A binder at this site faces a helical surface where charged, polar and hydrophobic side chains lie close together, so it must cover nonpolar patches without stranding the polar groups beside them. The target is a post-transcriptional regulator from Salibacterium, possibly a single domain of it, and the binder is a nanobody. All structures and outcomes here are computed, and none has been confirmed by experiment.

Target sequence: MNAFKEQWIKYKIAEMRPEDILQYARVFGVPMMPEEAAVILHVVQTHSWSIDDASTHQPVFNAIQKNVSPETFQAVKQLYHQYMT

Starting binder: EVQLVESGGGLVQPGGSLRLSCAASGFTFRLYAMAWFRQAPGKEREGVSGIFPVIGDTYYADSVKGRFTISSDNAKNTVYLQMNSLRPEDTAVYYCARLKRSIGGVISPDDVDYWGKGTLVTVSS

Predicted structure:
Amino acid sequence: MNAFKEQWIKYKIAEMRPEDILQYARVFGVPMMPEEAAVILHVVQTHSWSIDDASTHQPVFNAIQKNVSPETFQAVKQLYHQYMT
Amino acid sequence: EVQLVESGGGLVQPGGSLRLSCAASGFTFRLYAMAWFRQAPGKEREGVSGIFPVIGDTYYADSVKGRFTISSDNAKNTVYLQMNSLRPEDTAVYYCARLKRSIGGVISPDDVDYWGKGTLVTVSS
Repeated sequence: MNAFKEQWIKYKIAEMRPEDILQYARVFGVPMMPEEAAVILHVVQTHSWSIDDASTHQPVFNAIQKNVSPETFQAVKQLYHQYMT
Repeated sequence: EVQLVESGGGLVQPGGSLRLSCAASGFTFRLYAMAWFRQAPGKEREGVSGIFPVIGDTYYADSVKGRFTISSDNAKNTVYLQMNSLRPEDTAVYYCARLKRSIGGVISPDDVDYWGKGTLVTVSS
């Protein structure tokens, strides 16, 4: 069950474009530059992670943090805590 | 509409160099991963190199590492492939491609949503 749900989520992410990330950012009230959206999507698509293994999430956060503004990164962290923990 | 136009192909002697260019239009260039593919006669189209222009991450097939360099000029919406130390086996039609998604490894034709028309590179004595 969890492996099937994870495969579906990763399939959806693989079909996403940077414009989709910007749309989500607007829905959640996160001001985000187009370049930041592209980087976030790039990191999520290229890093190995598992939804149920929180230890796999930190390398993803580190890569995002290096490439977005502090304000964008704090918003990403807040969304993660709100919906993933 | 998305357009990708390659140039810079030609005839070169073994050991020589060529620089390919791909002018992109019709999309926000810097936000998409881009790649070069090649197809030799009788072979499948294969990924050569890729780049994600926002941060400059690059990928190279093992057969070209150390000889080819991919780069981009975001102001000109252009991707380049600098090909050095060319060999007869590098003879192929080279294609510029925009990728559907970022790939951290081997790039396959299934990852492409738009192809260029191709430019011929011939490496011969």

Numbering runs sequentially along each chain and follows no antibody scheme. Each round changes the best design so far, called the incumbent.

Round 1 changes the binder's Val54 to Ala in CDR2, where the valine packs on the target's Val39. Compared with the incumbent, the variant is predicted to bind more loosely. It has no reliable pose, so contacts cannot explain the loss, though in this setting the shorter side chain may leave Val39 less well covered.

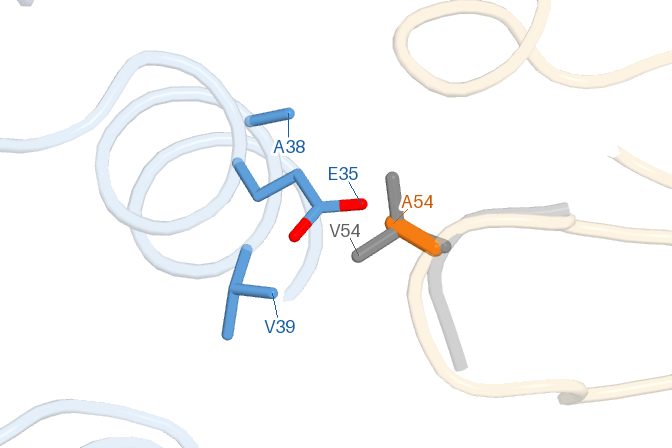
Val54 to Ala near the target's Glu35, Ala38 and Val39, with the old side chain gray, the new one orange and target residues blue. Throughout, dashed lines are the polar contacts of just the one model drawn; only those that persist from model to model count as bonds in the text.

Round 2 changes Ser102 to Ala in CDR3. The serine packs against and hydrogen-bonds to the target's His42, and makes a backbone hydrogen bond with Gln45. Given this change, the binder is expected to bind worse. Its placement is uncertain, but alanine plausibly gives up the hydroxyl while offering little surface in return.

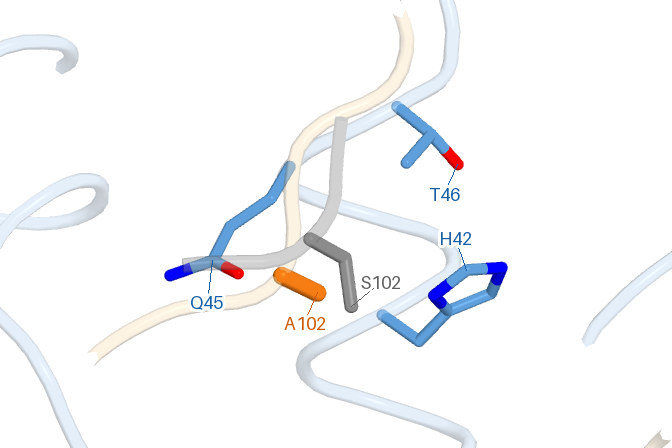
Ser102 to Ala, with the target's His42, Gln45 and Thr46.

Round 3 changes Leu31 to Phe in CDR1, where the leucine rests on the target's Pro18, Pro34, Glu35 and Ala38. When this is modeled, the complex is greatly destabilized. No dependable pose emerges, and a rigid aromatic ring may be too bulky for the space among these residues.

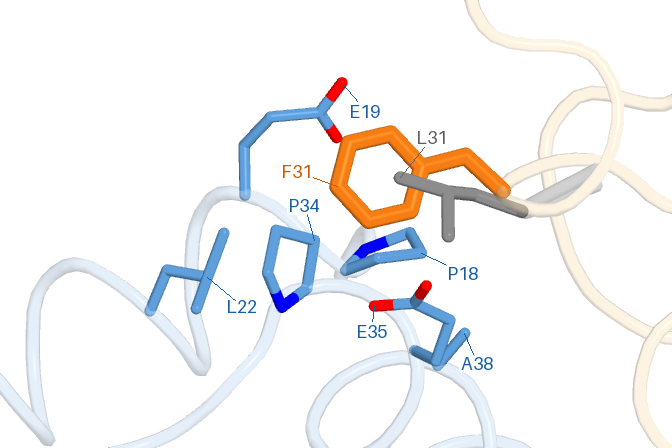
Leu31 to Phe, with the target's Pro18, Glu19, Leu22, Pro34, Glu35 and Ala38.

Round 4 changes Tyr32 to Glu, replacing a CDR1 residue that packs on the target's Pro18 and hydrogen-bonds to Glu19. The predicted result is an improvement in binding, and the variant becomes the incumbent. Glu32 forms a salt bridge with the target's Arg17, while the binder's Ile55 gains packing on Asn67. The added negative charge probably suits Arg17, which also has the binder's positive Arg98 nearby.

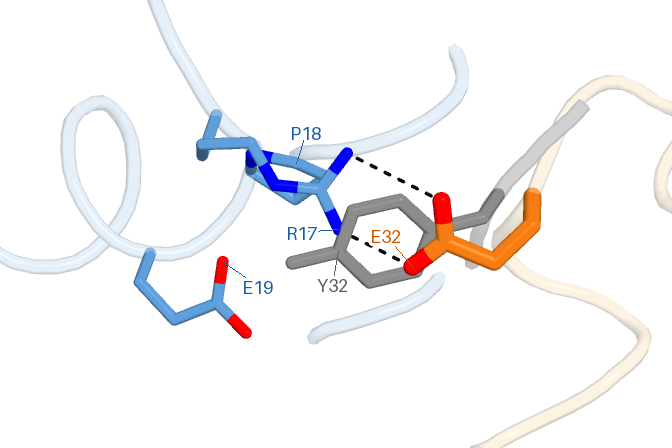
Tyr32 to Glu, with the target's Arg17, Pro18 and Glu19.

Round 5 combines Ile55 to Gly in CDR2 with Ser102 to Trp. The isoleucine packs on the target's His42 and Asn67, and the serine engages His42 and Gln45. In the prediction, this variant performs far worse than the incumbent. Gly55 only grazes Asn67. Trp102 lies against His42 and Thr46, keeping the backbone bond to Gln45 but not the hydrogen bond to His42, and the binder's Ile103 gains packing on Gln45. Lost packing at 55 or excess bulk at 102 could be responsible.

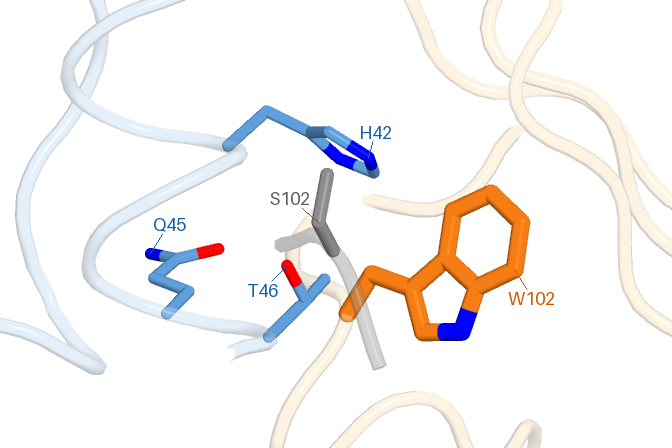
Ser102 to Trp, with the target's His42, Gln45 and Thr46.

Round 6 changes Asp57 to Asn in CDR2, where the aspartate hydrogen-bonds to the target's His42. With asparagine present, the binder's hold is predicted to loosen sharply, and no firm placement is found. The residues are nearly the same size, which suggests that the histidine prefers a charged carboxylate to a neutral amide.

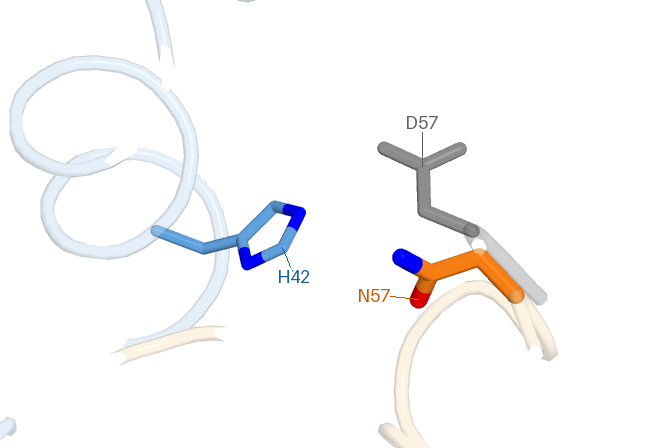
Asp57 to Asn, with the target's His42.

Round 7 changes Ser102 to Arg, again replacing the serine that contacts the target's His42 and Gln45. This produces much looser predicted binding than the incumbent's. The pose is unresolved, but a long cationic side chain may fit poorly beside a histidine and the neutral residues around it.

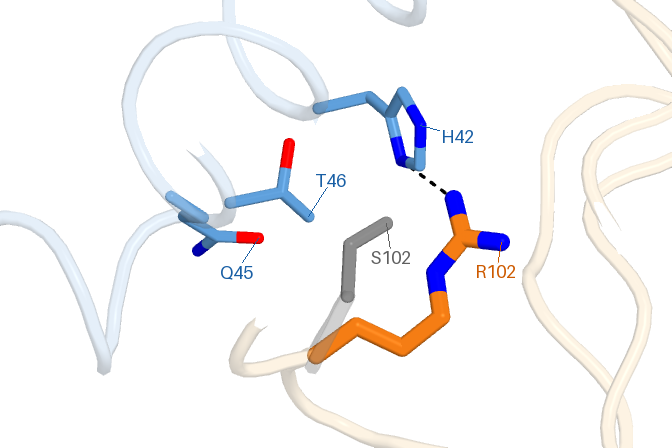
Ser102 to Arg, with the target's His42, Gln45 and Thr46.

Round 8 changes Ile55 to Leu, at the position that packs on the target's His42 and Asn67. Given leucine, the binder is predicted to bind worse. Leu55 keeps both partners and adds Val39, but the binder's Phe52 and Val54 lose Val39, and Arg30 loses its packing on Glu35. Elsewhere, Leu31 gains packing on the target's Pro18, Lys100 gains a backbone hydrogen bond with Arg17, and Glu32 approaches the like-charged Glu19. The different branching appears to shift the whole interface unfavorably.

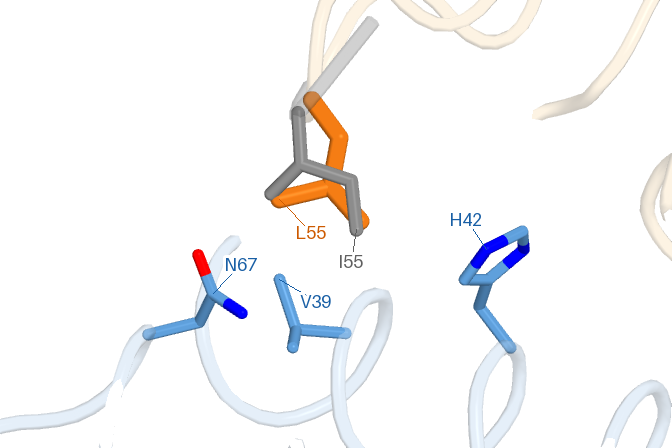
Ile55 to Leu, with the target's Val39, His42 and Asn67.

Round 9 changes Asp57 to Glu, lengthening the side chain that hydrogen-bonds to the target's His42. The modeled complex is destabilized. Glu57 hardly reaches His42, and the binder's Arg101 loses its packing on Ala14, although Lys100 gains a backbone hydrogen bond with Arg17. Charge alone seems insufficient, since the extra methylene probably misplaces the carboxylate.

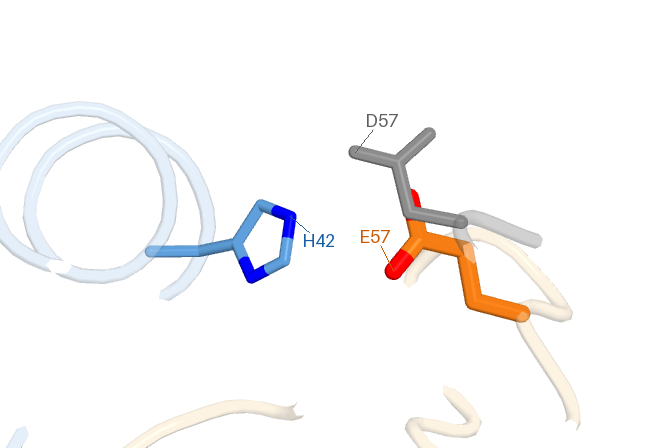
Asp57 to Glu, with the target's His42.

Round 10 changes Phe52 to Tyr in CDR2, where the ring packs on the target's Ala38, Val39 and His42. Were the binder to take on this change, the predicted result would be a large loss of binding. No trustworthy pose is available, but the added hydroxyl may be crowded or buried without a partner on this largely nonpolar patch.

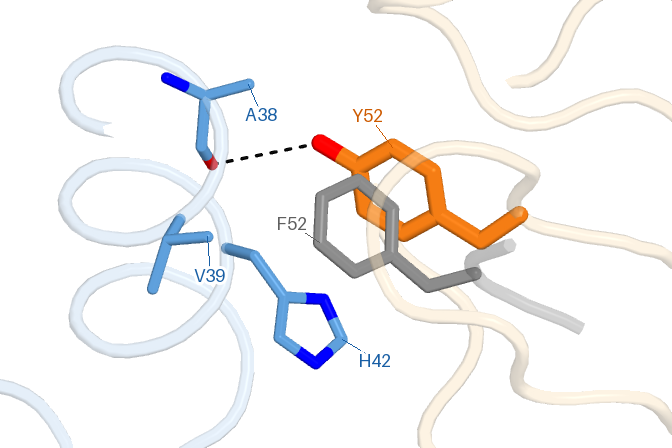
Phe52 to Tyr, with the target's Ala38, Val39 and His42.

Round 11 pairs Ile55 to Glu with Gly104 to Ala in CDR3. The isoleucine packs on the target's His42 and Asn67, while the glycine only brushes Thr46. The variant is computed to perform far worse than the incumbent, and its position on the target is uncertain. Either a charge at a packing position or a stiffer CDR3 backbone could account for this.

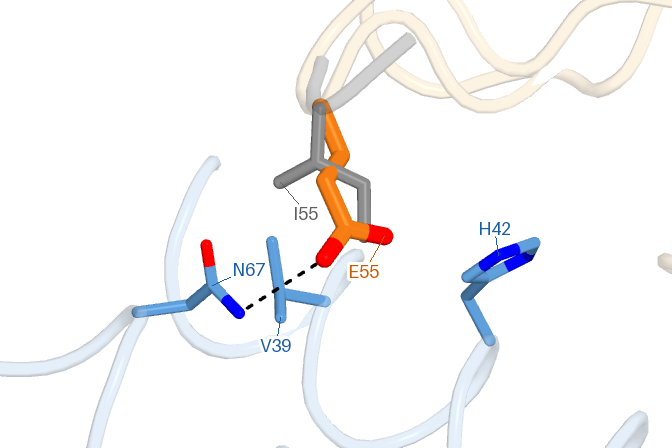
Ile55 to Glu, with the target's Val39, His42 and Asn67.

Round 12 pairs Ile55 to Thr with Ser102 to Gln. Both old residues touch the target's His42, with the isoleucine also on Asn67 and the serine on Gln45. With both changes present, the predicted hold weakens greatly, and the model settles on no clear pose. Threonine offers less nonpolar surface and glutamine moves the polar group outward, but their effects cannot be separated.

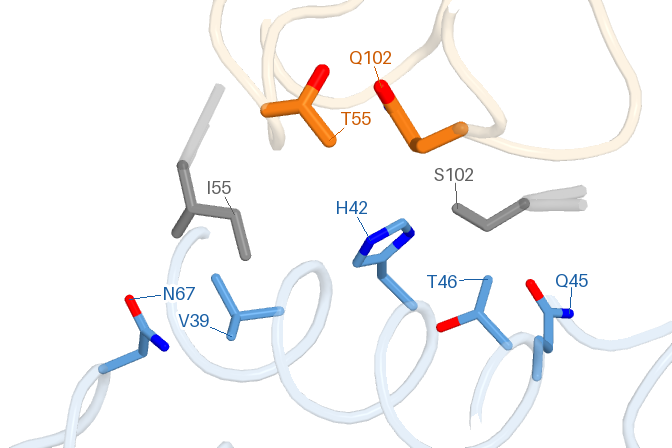
Ser102 to Gln and Ile55 to Thr, with the target's Val39, His42, Gln45, Thr46 and Asn67.

Round 13 returns to Val54 to Ala, now with Glu32 in place and the valine still packing on the target's Val39. Compared with the incumbent, it produces tighter predicted binding and is carried forward. Ala54 packs on Glu35, the binder's Ile55 takes over Val39, and Arg98 no longer lies close to the target's like-charged Arg17. The variant differs from that of round 1 only at position 32, so Glu32 may steady a pose in which the smaller residue is useful.

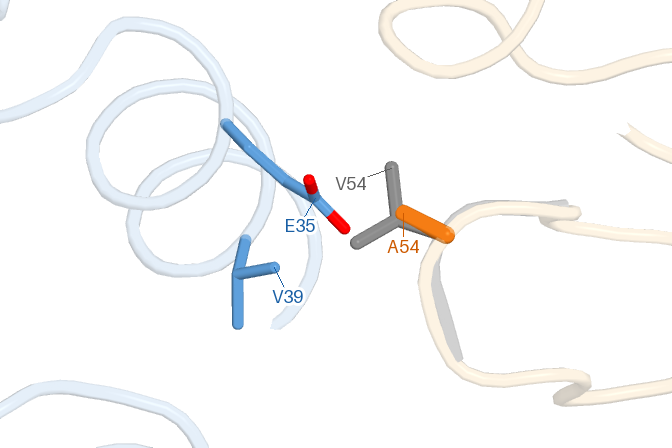
Val54 to Ala, with the target's Glu35 and Val39.

Round 14 changes Asp57 to Gly, removing a side chain that both packs on and hydrogen-bonds to the target's His42. The binder is then expected to bind far worse. It cannot be placed with confidence, but together with the asparagine and glutamate variants, the result suggests that both the charge and the length of aspartate matter.

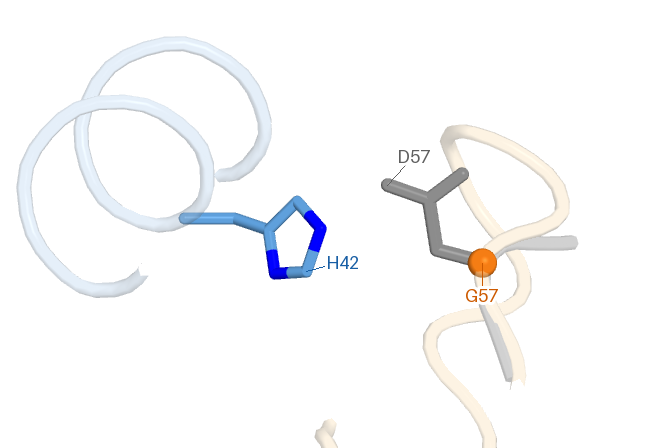
Asp57 to Gly beside the target's His42, with the variant laid onto the earlier design's pose.

Round 15 combines Glu32 to Phe with Ser102 to Leu. The glutamate forms the salt bridge with the target's Arg17, and the serine contacts His42 and Gln45. When the pair is modeled, the complex is stabilized, and this variant becomes the incumbent. Phe32 makes no persistent target contact, while Leu102 packs on Thr46. The binder's Tyr59 now hydrogen-bonds to His42 and packs on His42 and Thr46, whereas Leu31 leaves Ala38 and Ile55 leaves His42. Tyr59 may replace the serine as a partner for the histidine, but neither change can be credited alone.

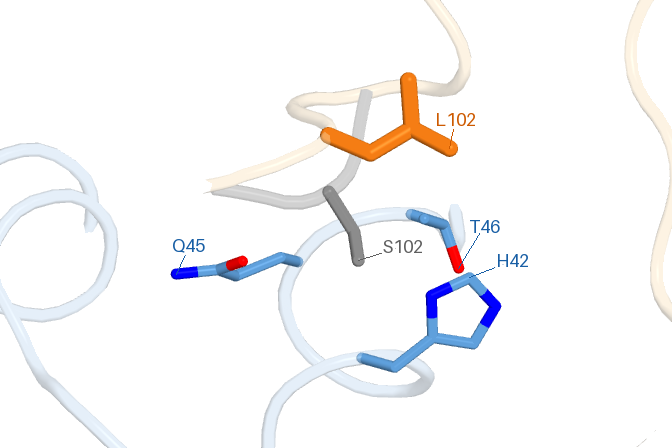
Ser102 to Leu, with the target's His42, Gln45 and Thr46.

Round 16 combines Leu102 to His with Gly105 to Asp, both in CDR3. The leucine packs on the target's Thr46, which the glycine scarcely contacts. The predicted result is a large loss of binding, with no well-defined pose. A polar ring may pack less well than leucine, or the aspartate may disturb the loop.

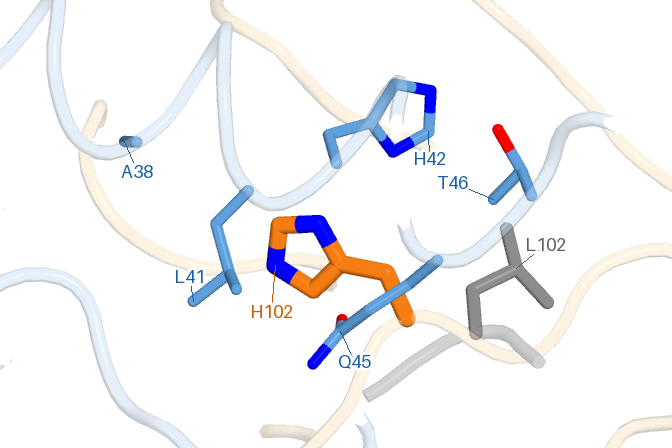
Leu102 to His, with the target's Ala38, Leu41, His42, Gln45 and Thr46.

The best design overall is that of round 15, which differs from the start by Tyr32 to Phe, Val54 to Ala and Ser102 to Leu. It is predicted to bind far better than the starting binder, with a confidently modeled interface.

Final binder: EVQLVESGGGLVQPGGSLRLSCAASGFTFRLFAMAWFRQAPGKEREGVSGIFPAIGDTYYADSVKGRFTISSDNAKNTVYLQMNSLRPEDTAVYYCARLKRLIGGVISPDDVDYWGKGTLVTVSS

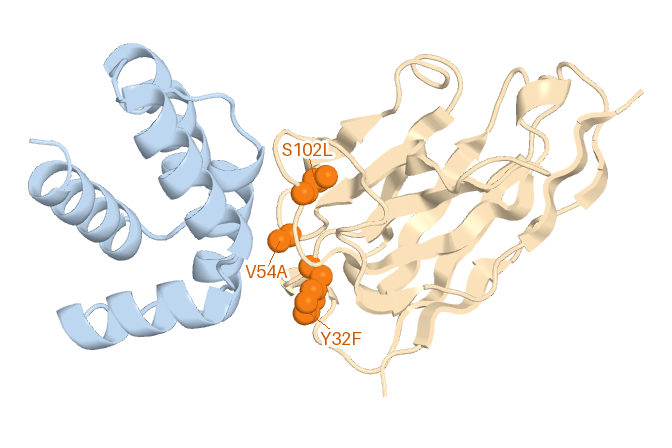
The whole final complex, with the target pale blue, the binder pale orange and side chains that differ from the start as orange spheres.

The predictions favor nonpolar packing on the target's Pro34 to His42 stretch, using the binder's Leu31, Phe52 and Ile55, with alanine at 54 helpful only in some sequence contexts. They favor hydrogen-bonding partners for the target's His42, above all the short carboxylate of Asp57, joined by Tyr59. At the edges, the binder's Arg30 and Arg101 pair with the target's Glu35 and Glu15, though neither arginine is varied. In CDR3, Leu102 covers the target's Thr46, Ile103 packs on Ala14 and Gln45, and Gly104 bonds backbone to backbone with Gln45. Position 32 needs no lasting contact of its own.

The predictions disfavor an aromatic ring at binder position 31, a hydroxyl on Phe52, leucine at 55, alanine or arginine at 102, and every tested replacement of Asp57. Glycine or polar residues at 55, tryptophan, glutamine or histidine at 102, and replacements of Gly104 or Gly105 fare poorly only in paired changes, so the case for avoiding them is less certain.